Changing a minibinder against a Mitsuokella STAS domain

The binder covers a mostly helical surface on a STAS domain-containing protein from Mitsuokella. Aliphatic and aromatic side chains lie exposed there, interspersed with serines and charged residues. Every structure and every binding outcome described here is a computational prediction, with nothing measured.

Target sequence: MKYVFISDDTATVAVDGRYDLVRNVEVTKEIQDALGQGCRRIHIDLSKTTYIDSSVEWSWIRMYRRVGDTNFRLSGASGMVLDALRTAKFDKWIR

Starting binder, 63 residues: SNEELIEFVASEFRELREDLANDPEFREQYGPFIERRKEELVRELAREVGMSEEEARRILEEN

Modelled complex:
Amino acid sequence: MKYVFISDDTATVAVDGRYDLVRNVEVTKEIQDALGQGCRRIHIDLSKTTYIDSSVEWSWIRMYRRVGDTNFRLSGASGMVLDALRTAKFDKWIR
Amino acid sequence: SNEELIEFVASEFRELREDLANDPEFREQYGPFIERRKEELVRELAREVGMSEEEARRILEEN
Repeated sequence: MKYVFISDDTATVAVDGRYDLVRNVEVTKEIQDALGQGCRRIHIDLSKTTYIDSSVEWSWIRMYRRVGDTNFRLSGASGMVLDALRTAKFDKWIR
Repeated sequence: SNEELIEFVASEFRELREDLANDPEFREQYGPFIERRKEELVRELAREVGMSEEEARRILEEN
């Protein structure tokens, strides 16, 4: 896996730089694989991410619905990424 | 590949559209967000694949 790291039952996503449509395709495949291996939580680590696009936000809606609201969280967002999360009302998942 | 990007976007939109149609609580919570962001996704797909925005929009709306 290039973007997803498994620890316990948590799949943690880390994308350095642009988390855009092209990266999102690969991340989503890796998340599906992690869930198939028994992971029940998803953590999106945005500490090194400088840009997200709408495809990523759409995919996050699907991810949280699959694992449940309490099992999906974001962290590390700053700058324009944090602003985008607040505009989308996704800051509730920062925890 | 372009085919993978197209299939990904079409599949994501189809599943969200089905959720919007079948889940009133989801539609109330996320319907406006999905509608506002659709044109951004159309532009992103068109740019990455090298197709027109009109064709990309057709893929999202007709799949």

The binder's first helix lies against target L21, V22, W58 and R62. Its second runs from target Y64 and F90 past W58 toward D53 and D20. Changes always refer to the binder, and each mutant is built on, and compared with, the best design so far.

The E15D mutant is predicted to be neutral for affinity. In the first helix, the shorter aspartate still lies against target R62 and keeps the salt bridge, so either acid seems to serve. E15 stays.

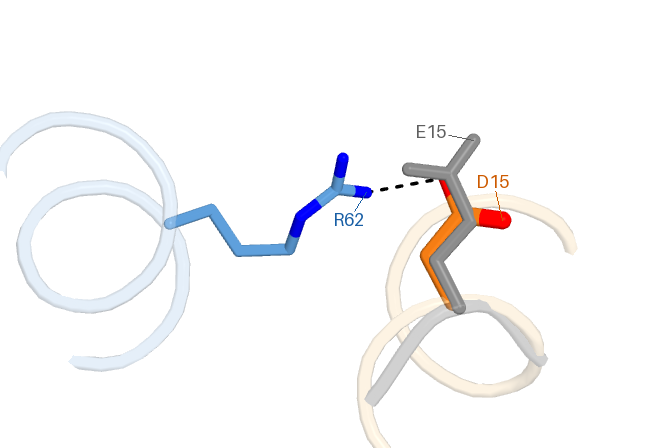
E15D beside target R62, with the old side chain gray, the new one orange and target residues blue. Only one of the repeated predictions is pictured each time, with dashes for its possible hydrogen bonds; the text counts only contacts that most of the models share.

Adding Y30W should make binding tighter. In the second helix, the tyrosine rests against target I61 and Y64 and hydrogen bonds to Y64. Tryptophan keeps all of this and also reaches target F90 and W93, so its larger ring probably fills more of an aromatic patch while still offering a hydrogen bond donor. Elsewhere, binder E4 meets target V25 and binder E44 meets target S54. Y30W is carried forward.

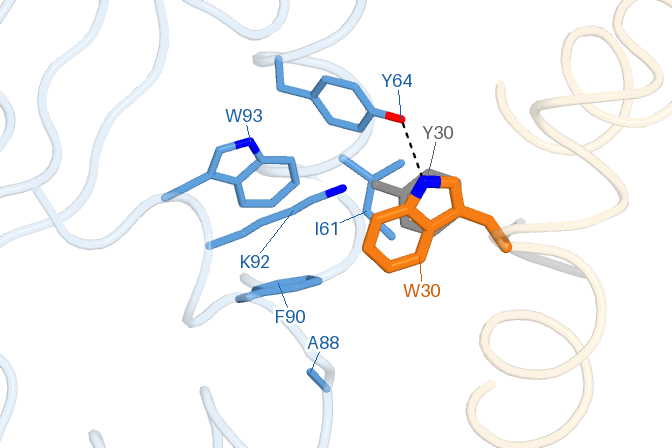
Y30W with target I61, Y64, A88, F90, K92 and W93.

Predicted binding under E40S is preserved. The second-helix glutamate hydrogen bonds to target S54, whereas serine hardly reaches it. That bond appears to be worth little, perhaps because water can replace it. E40 stays.

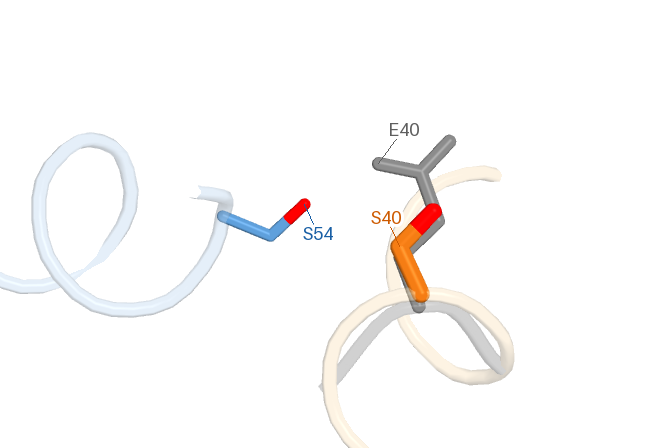
E40S beside target S54.

For F13W, the computed binding is essentially unaltered. Both rings lean on target W58 from the first helix, and the larger one finds no new partner. The change is set aside.

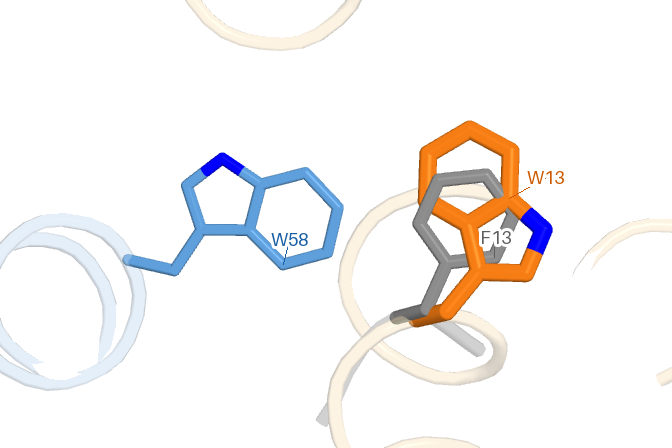
F13W beside target W58.

L5M leaves predicted binding about level with the best design so far. Near the start of the first helix, leucine touches target V22, while methionine touches L21 instead, and binder E4 loses target V25. This looks like an even exchange of hydrophobic contacts. L5 stays.

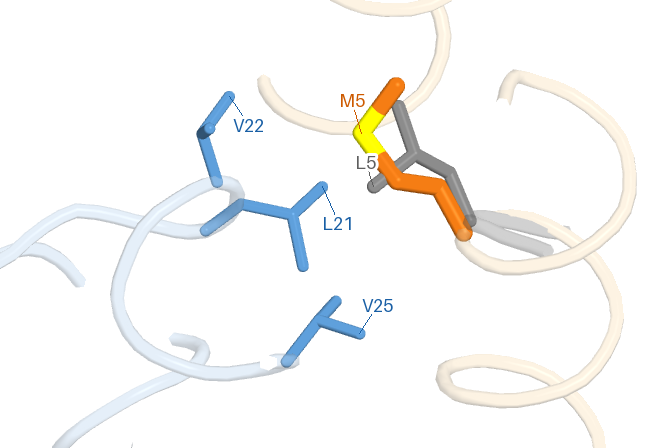
L5M with target L21, V22 and V25.

The F13V mutant is predicted to be affinity-neutral. Valine still reaches target W58, although binder R37 loses its contact with that ring. With tryptophan and valine both tolerated, position 13 does not seem to need an aromatic side chain. The change is not kept.

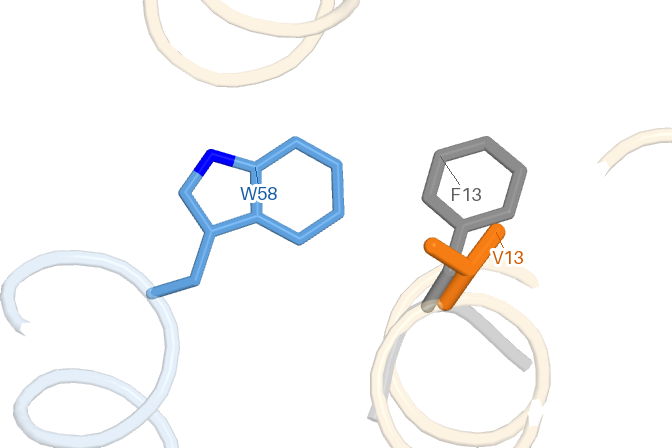
F13V beside target W58.

Adding K38L should make little difference to binding. Lysine and leucine alike only graze target W58 from the second helix, so the added hydrophobicity probably has little to work on. Binder E48 also loses contact with target V22. K38 stays.

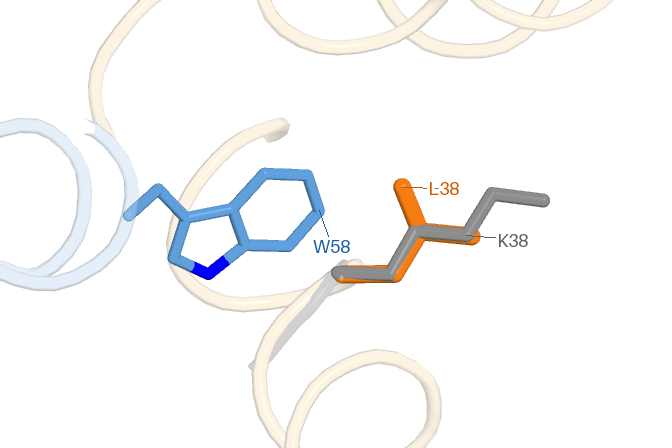
K38L beside target W58.

Binding under D19N is expected to be preserved. The first-helix aspartate forms a salt bridge with target R65, which the neutral asparagine scarcely contacts. Binder E12 gains contact with target S59, while binder L16 and R37 lose target R62 and W58, respectively. The bridge seems dispensable, possibly because binder D23 also pairs with R65. D19 stays.

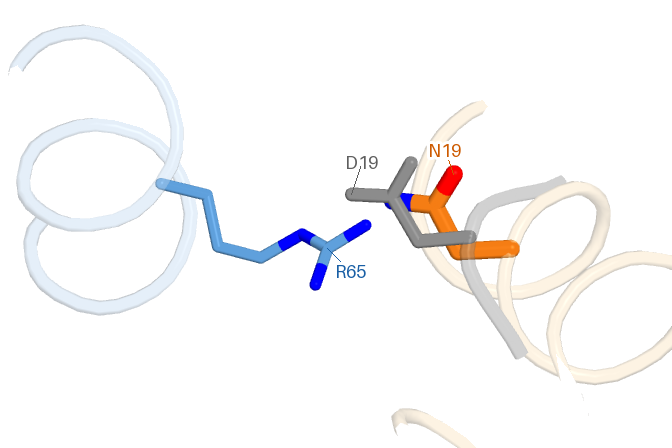
D19N beside target R65.

For L41M, the computed binding is tighter. Leucine in the second helix sits against target S55 and W58, and methionine adds S54. Binder R37 shifts from target W58 to S54, and L60 in the binder's third helix comes against W58. Binder E44 loses its packing with target S54 and a hydrogen bond to the S55 backbone. A better fit beside the serines may outweigh these losses. L41M is carried forward.

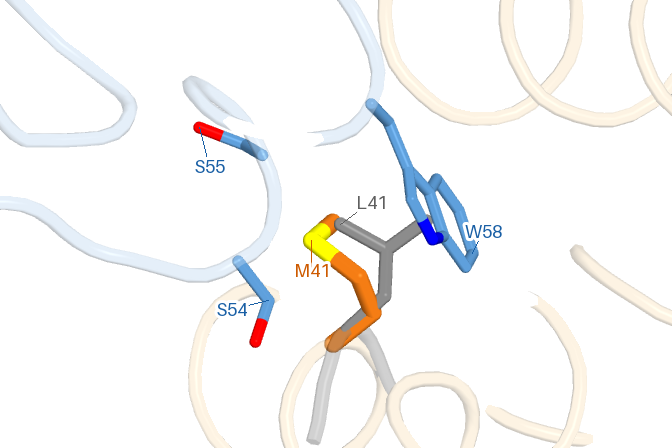
L41M with target S54, S55 and W58.

E12L+F13S improves predicted binding over the best design so far. Binder E12 gives up a hydrogen bond to target S59 and its packing and salt bridge with R62, and the leucine settles against target W58. Serine at 13 largely withdraws from that ring. Binder D19 picks up a salt bridge with target R62, and binder R37 returns to W58. Covering W58 from position 12 may be worth more than the lost polar contacts, but neither change is tested alone. Both are carried forward.

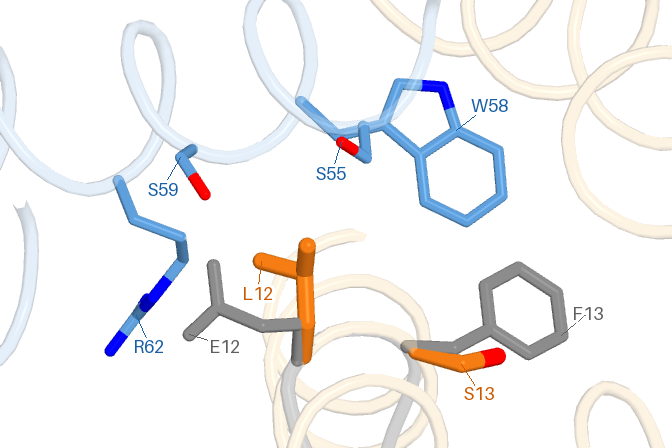
E12L+F13S with target S55, W58, S59 and R62.

The L16F+L60Y mutant is predicted to reduce affinity sharply. In the first helix, phenylalanine keeps the leucine's contacts with target W58 and R62 and adds I61. Tyrosine at 60 touches W58 as leucine does, and binder L12 gains target R62. These contacts do not explain the loss. Crowding around W58 is possible, but neither change can be singled out, and both are dropped.

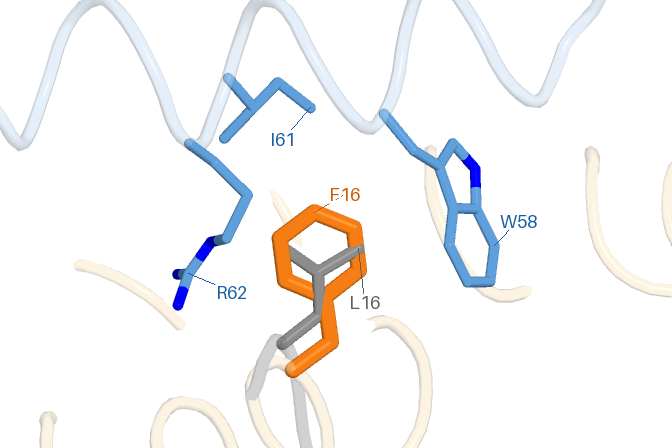
L16F with target W58, I61 and R62.

Adding W30V should make binding much weaker. Valine loses target F90, W93 and the hydrogen bond to Y64, and only brushes I61 and Y64. Farther along the helix, binder R37 loses target S54 and W58, and binder E48 loses target V22. The order of tryptophan, then tyrosine, then valine suggests that this patch needs a large ring to fill it. W30 stays.

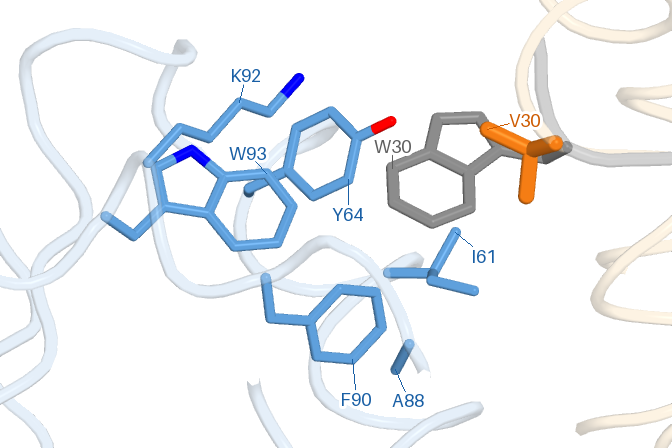
W30V with target I61, Y64, A88, F90, K92 and W93.

Predicted binding under L12F+E40D is severely impaired. Phenylalanine extends the leucine's contact with target W58 to S55 and R62, while aspartate loses the hydrogen bond to target S54. Serine at 40 gives up that bond without apparent cost, so its loss is an unlikely explanation. The ring may be too bulky, or the aspartate unfavorable in some other way, and the pair cannot separate these possibilities. Neither is kept.

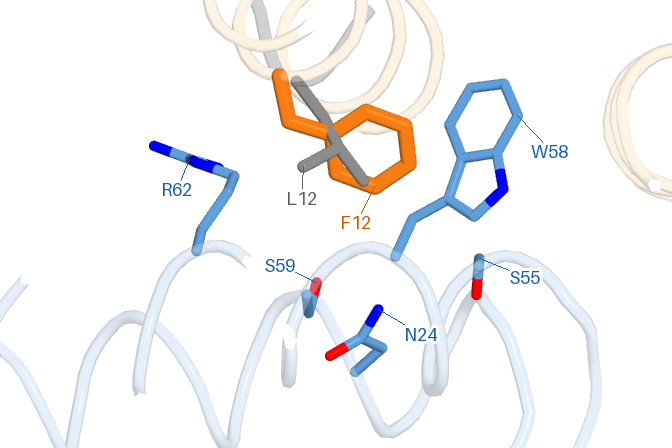
L12F with target N24, S55, W58, S59 and R62.

For E40G, the computed binding is about the same. Glycine has no side chain to hydrogen bond with target S54, though binder E44 regains its packing there. As with serine, the bond seems optional. E40 stays.

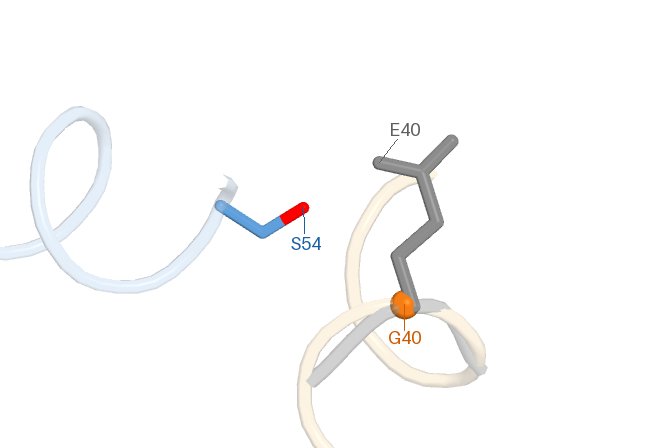
E40G beside target S54.

M41V strengthens predicted binding relative to the best design so far. Valine touches the same target residues as methionine: S54, S55 and W58. The differences lie nearby, where binder E44 comes against target S54 and binder L45 reaches target L21. Both methionine and valine contact S54, which the original leucine does not, and the compact valine may also let the helix sit closer. M41V is carried forward.

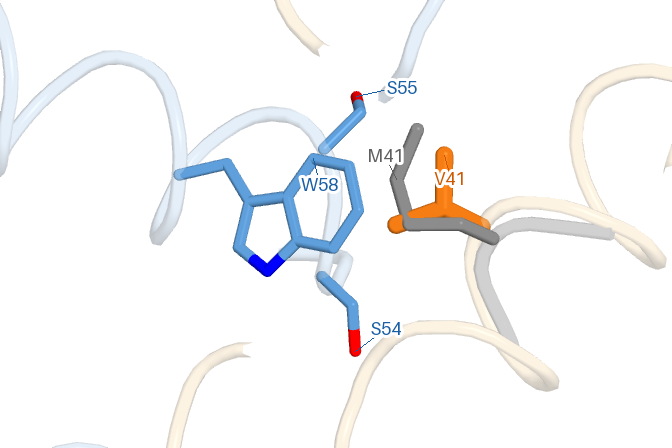
M41V with target S54, S55 and W58.

The E48D mutant is predicted to be neutral for affinity. Late in the second helix, glutamate lies against target L21 and V22, close to the like charge of D20. Aspartate keeps L21 but sits near target D53, apparently swapping one repulsion for another. Binder R47 gains a salt bridge with target D53 yet approaches the positive target R18, and binder L5 and L45 lose target L21. The effects seem to cancel, and E48 stays.

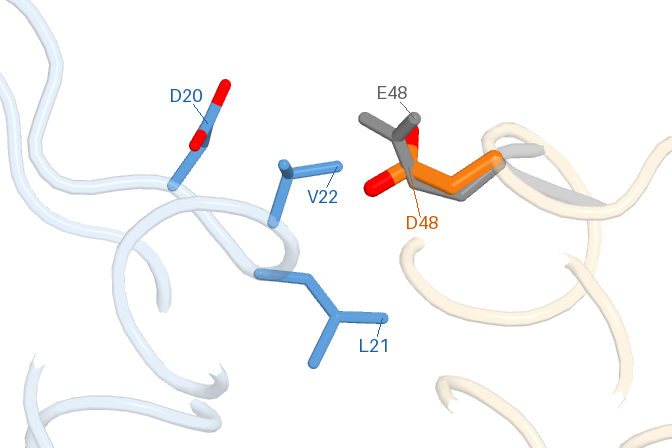
E48D with target D20, L21 and V22.

Adding D23W+I34Q should make binding weaker. In the loop after the first helix, tryptophan trades the salt bridge with target R65 for contact with I61, Y64 and R65. In the second helix, glutamine barely reaches target W58, which isoleucine covers. Binder E25 gains a hydrogen bond to target Y64 as W30 loses its own. Binder F26 and F33 lose target R65 and E57, respectively, while binder E4 and S13 gain target V25 and W58. Uncovering W58 or disturbing the binder's aromatic cluster could each be responsible. Both changes are dropped.

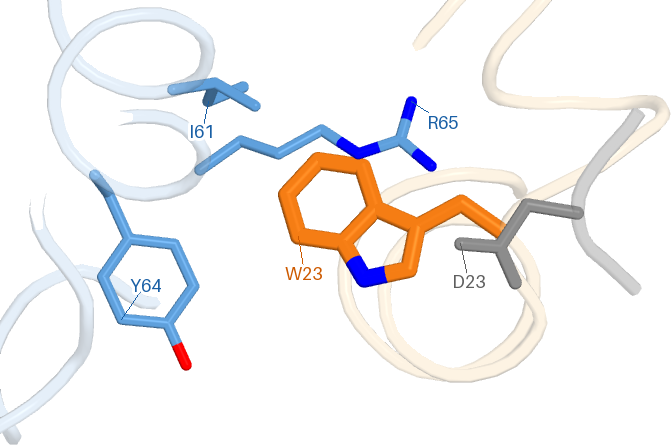
D23W with target I61, Y64 and R65.

Binding under E15G is expected to be preserved. Glycine gives up the packing and salt bridge with target R62, and binder D19 also loses its bridge to that arginine, while binder L12 gains contact with it. Since aspartate and glycine both do about as well as glutamate, charge pairing here appears to contribute little. E15 stays.

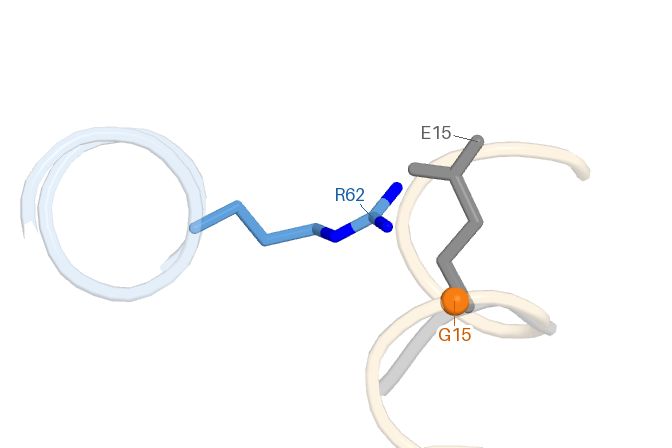
E15G beside target R62.

The best design overall carries E12L+F13S+Y30W+L41V, with position 41 reached by way of methionine. It is predicted to bind far better than the starting binder, and its interface is modelled with confidence.

Final binder: SNEELIEFVASLSRELREDLANDPEFREQWGPFIERRKEEVVRELAREVGMSEEEARRILEEN

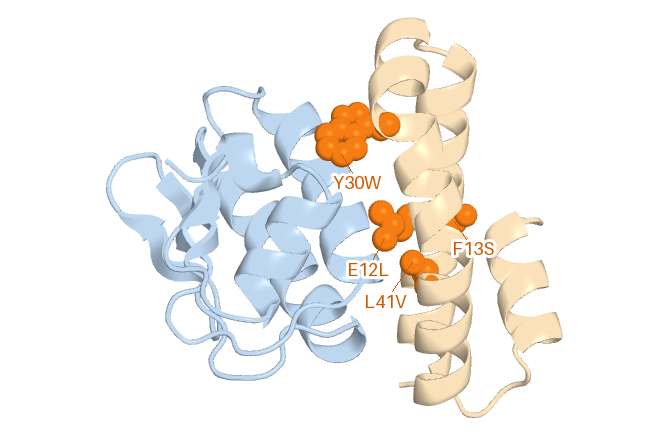
The whole final complex, with the target pale blue, the binder pale orange and side chains that differ from the start as orange spheres.

The predictions favor a binder that closely covers this target's hydrophobic surface. The clearest preference is for tryptophan at binder position 30, spanning target I61, Y64, F90 and W93, with binder F26 and F33 alongside. Around target W58, they favor a compact valine at 41, and leucine at 12 paired with serine at 13. The aliphatic binder residues L16, I34 and L60 complete that cover, though they are only varied in pairs. Binder L5, F8, V9 and L45 surround target L21, and of these only L5 is varied, tolerating methionine.

The polar contacts of binder E15, D19 and E40 each appear dispensable, and shortening E48 brings no predicted gain. The main thing to avoid is a small side chain at 30. The predictions also disfavor L16F+L60Y, L12F+E40D and D23W+I34Q as pairs. Each introduces an aromatic ring that touches more of the target, so added contact alone is a poor guide to predicted affinity.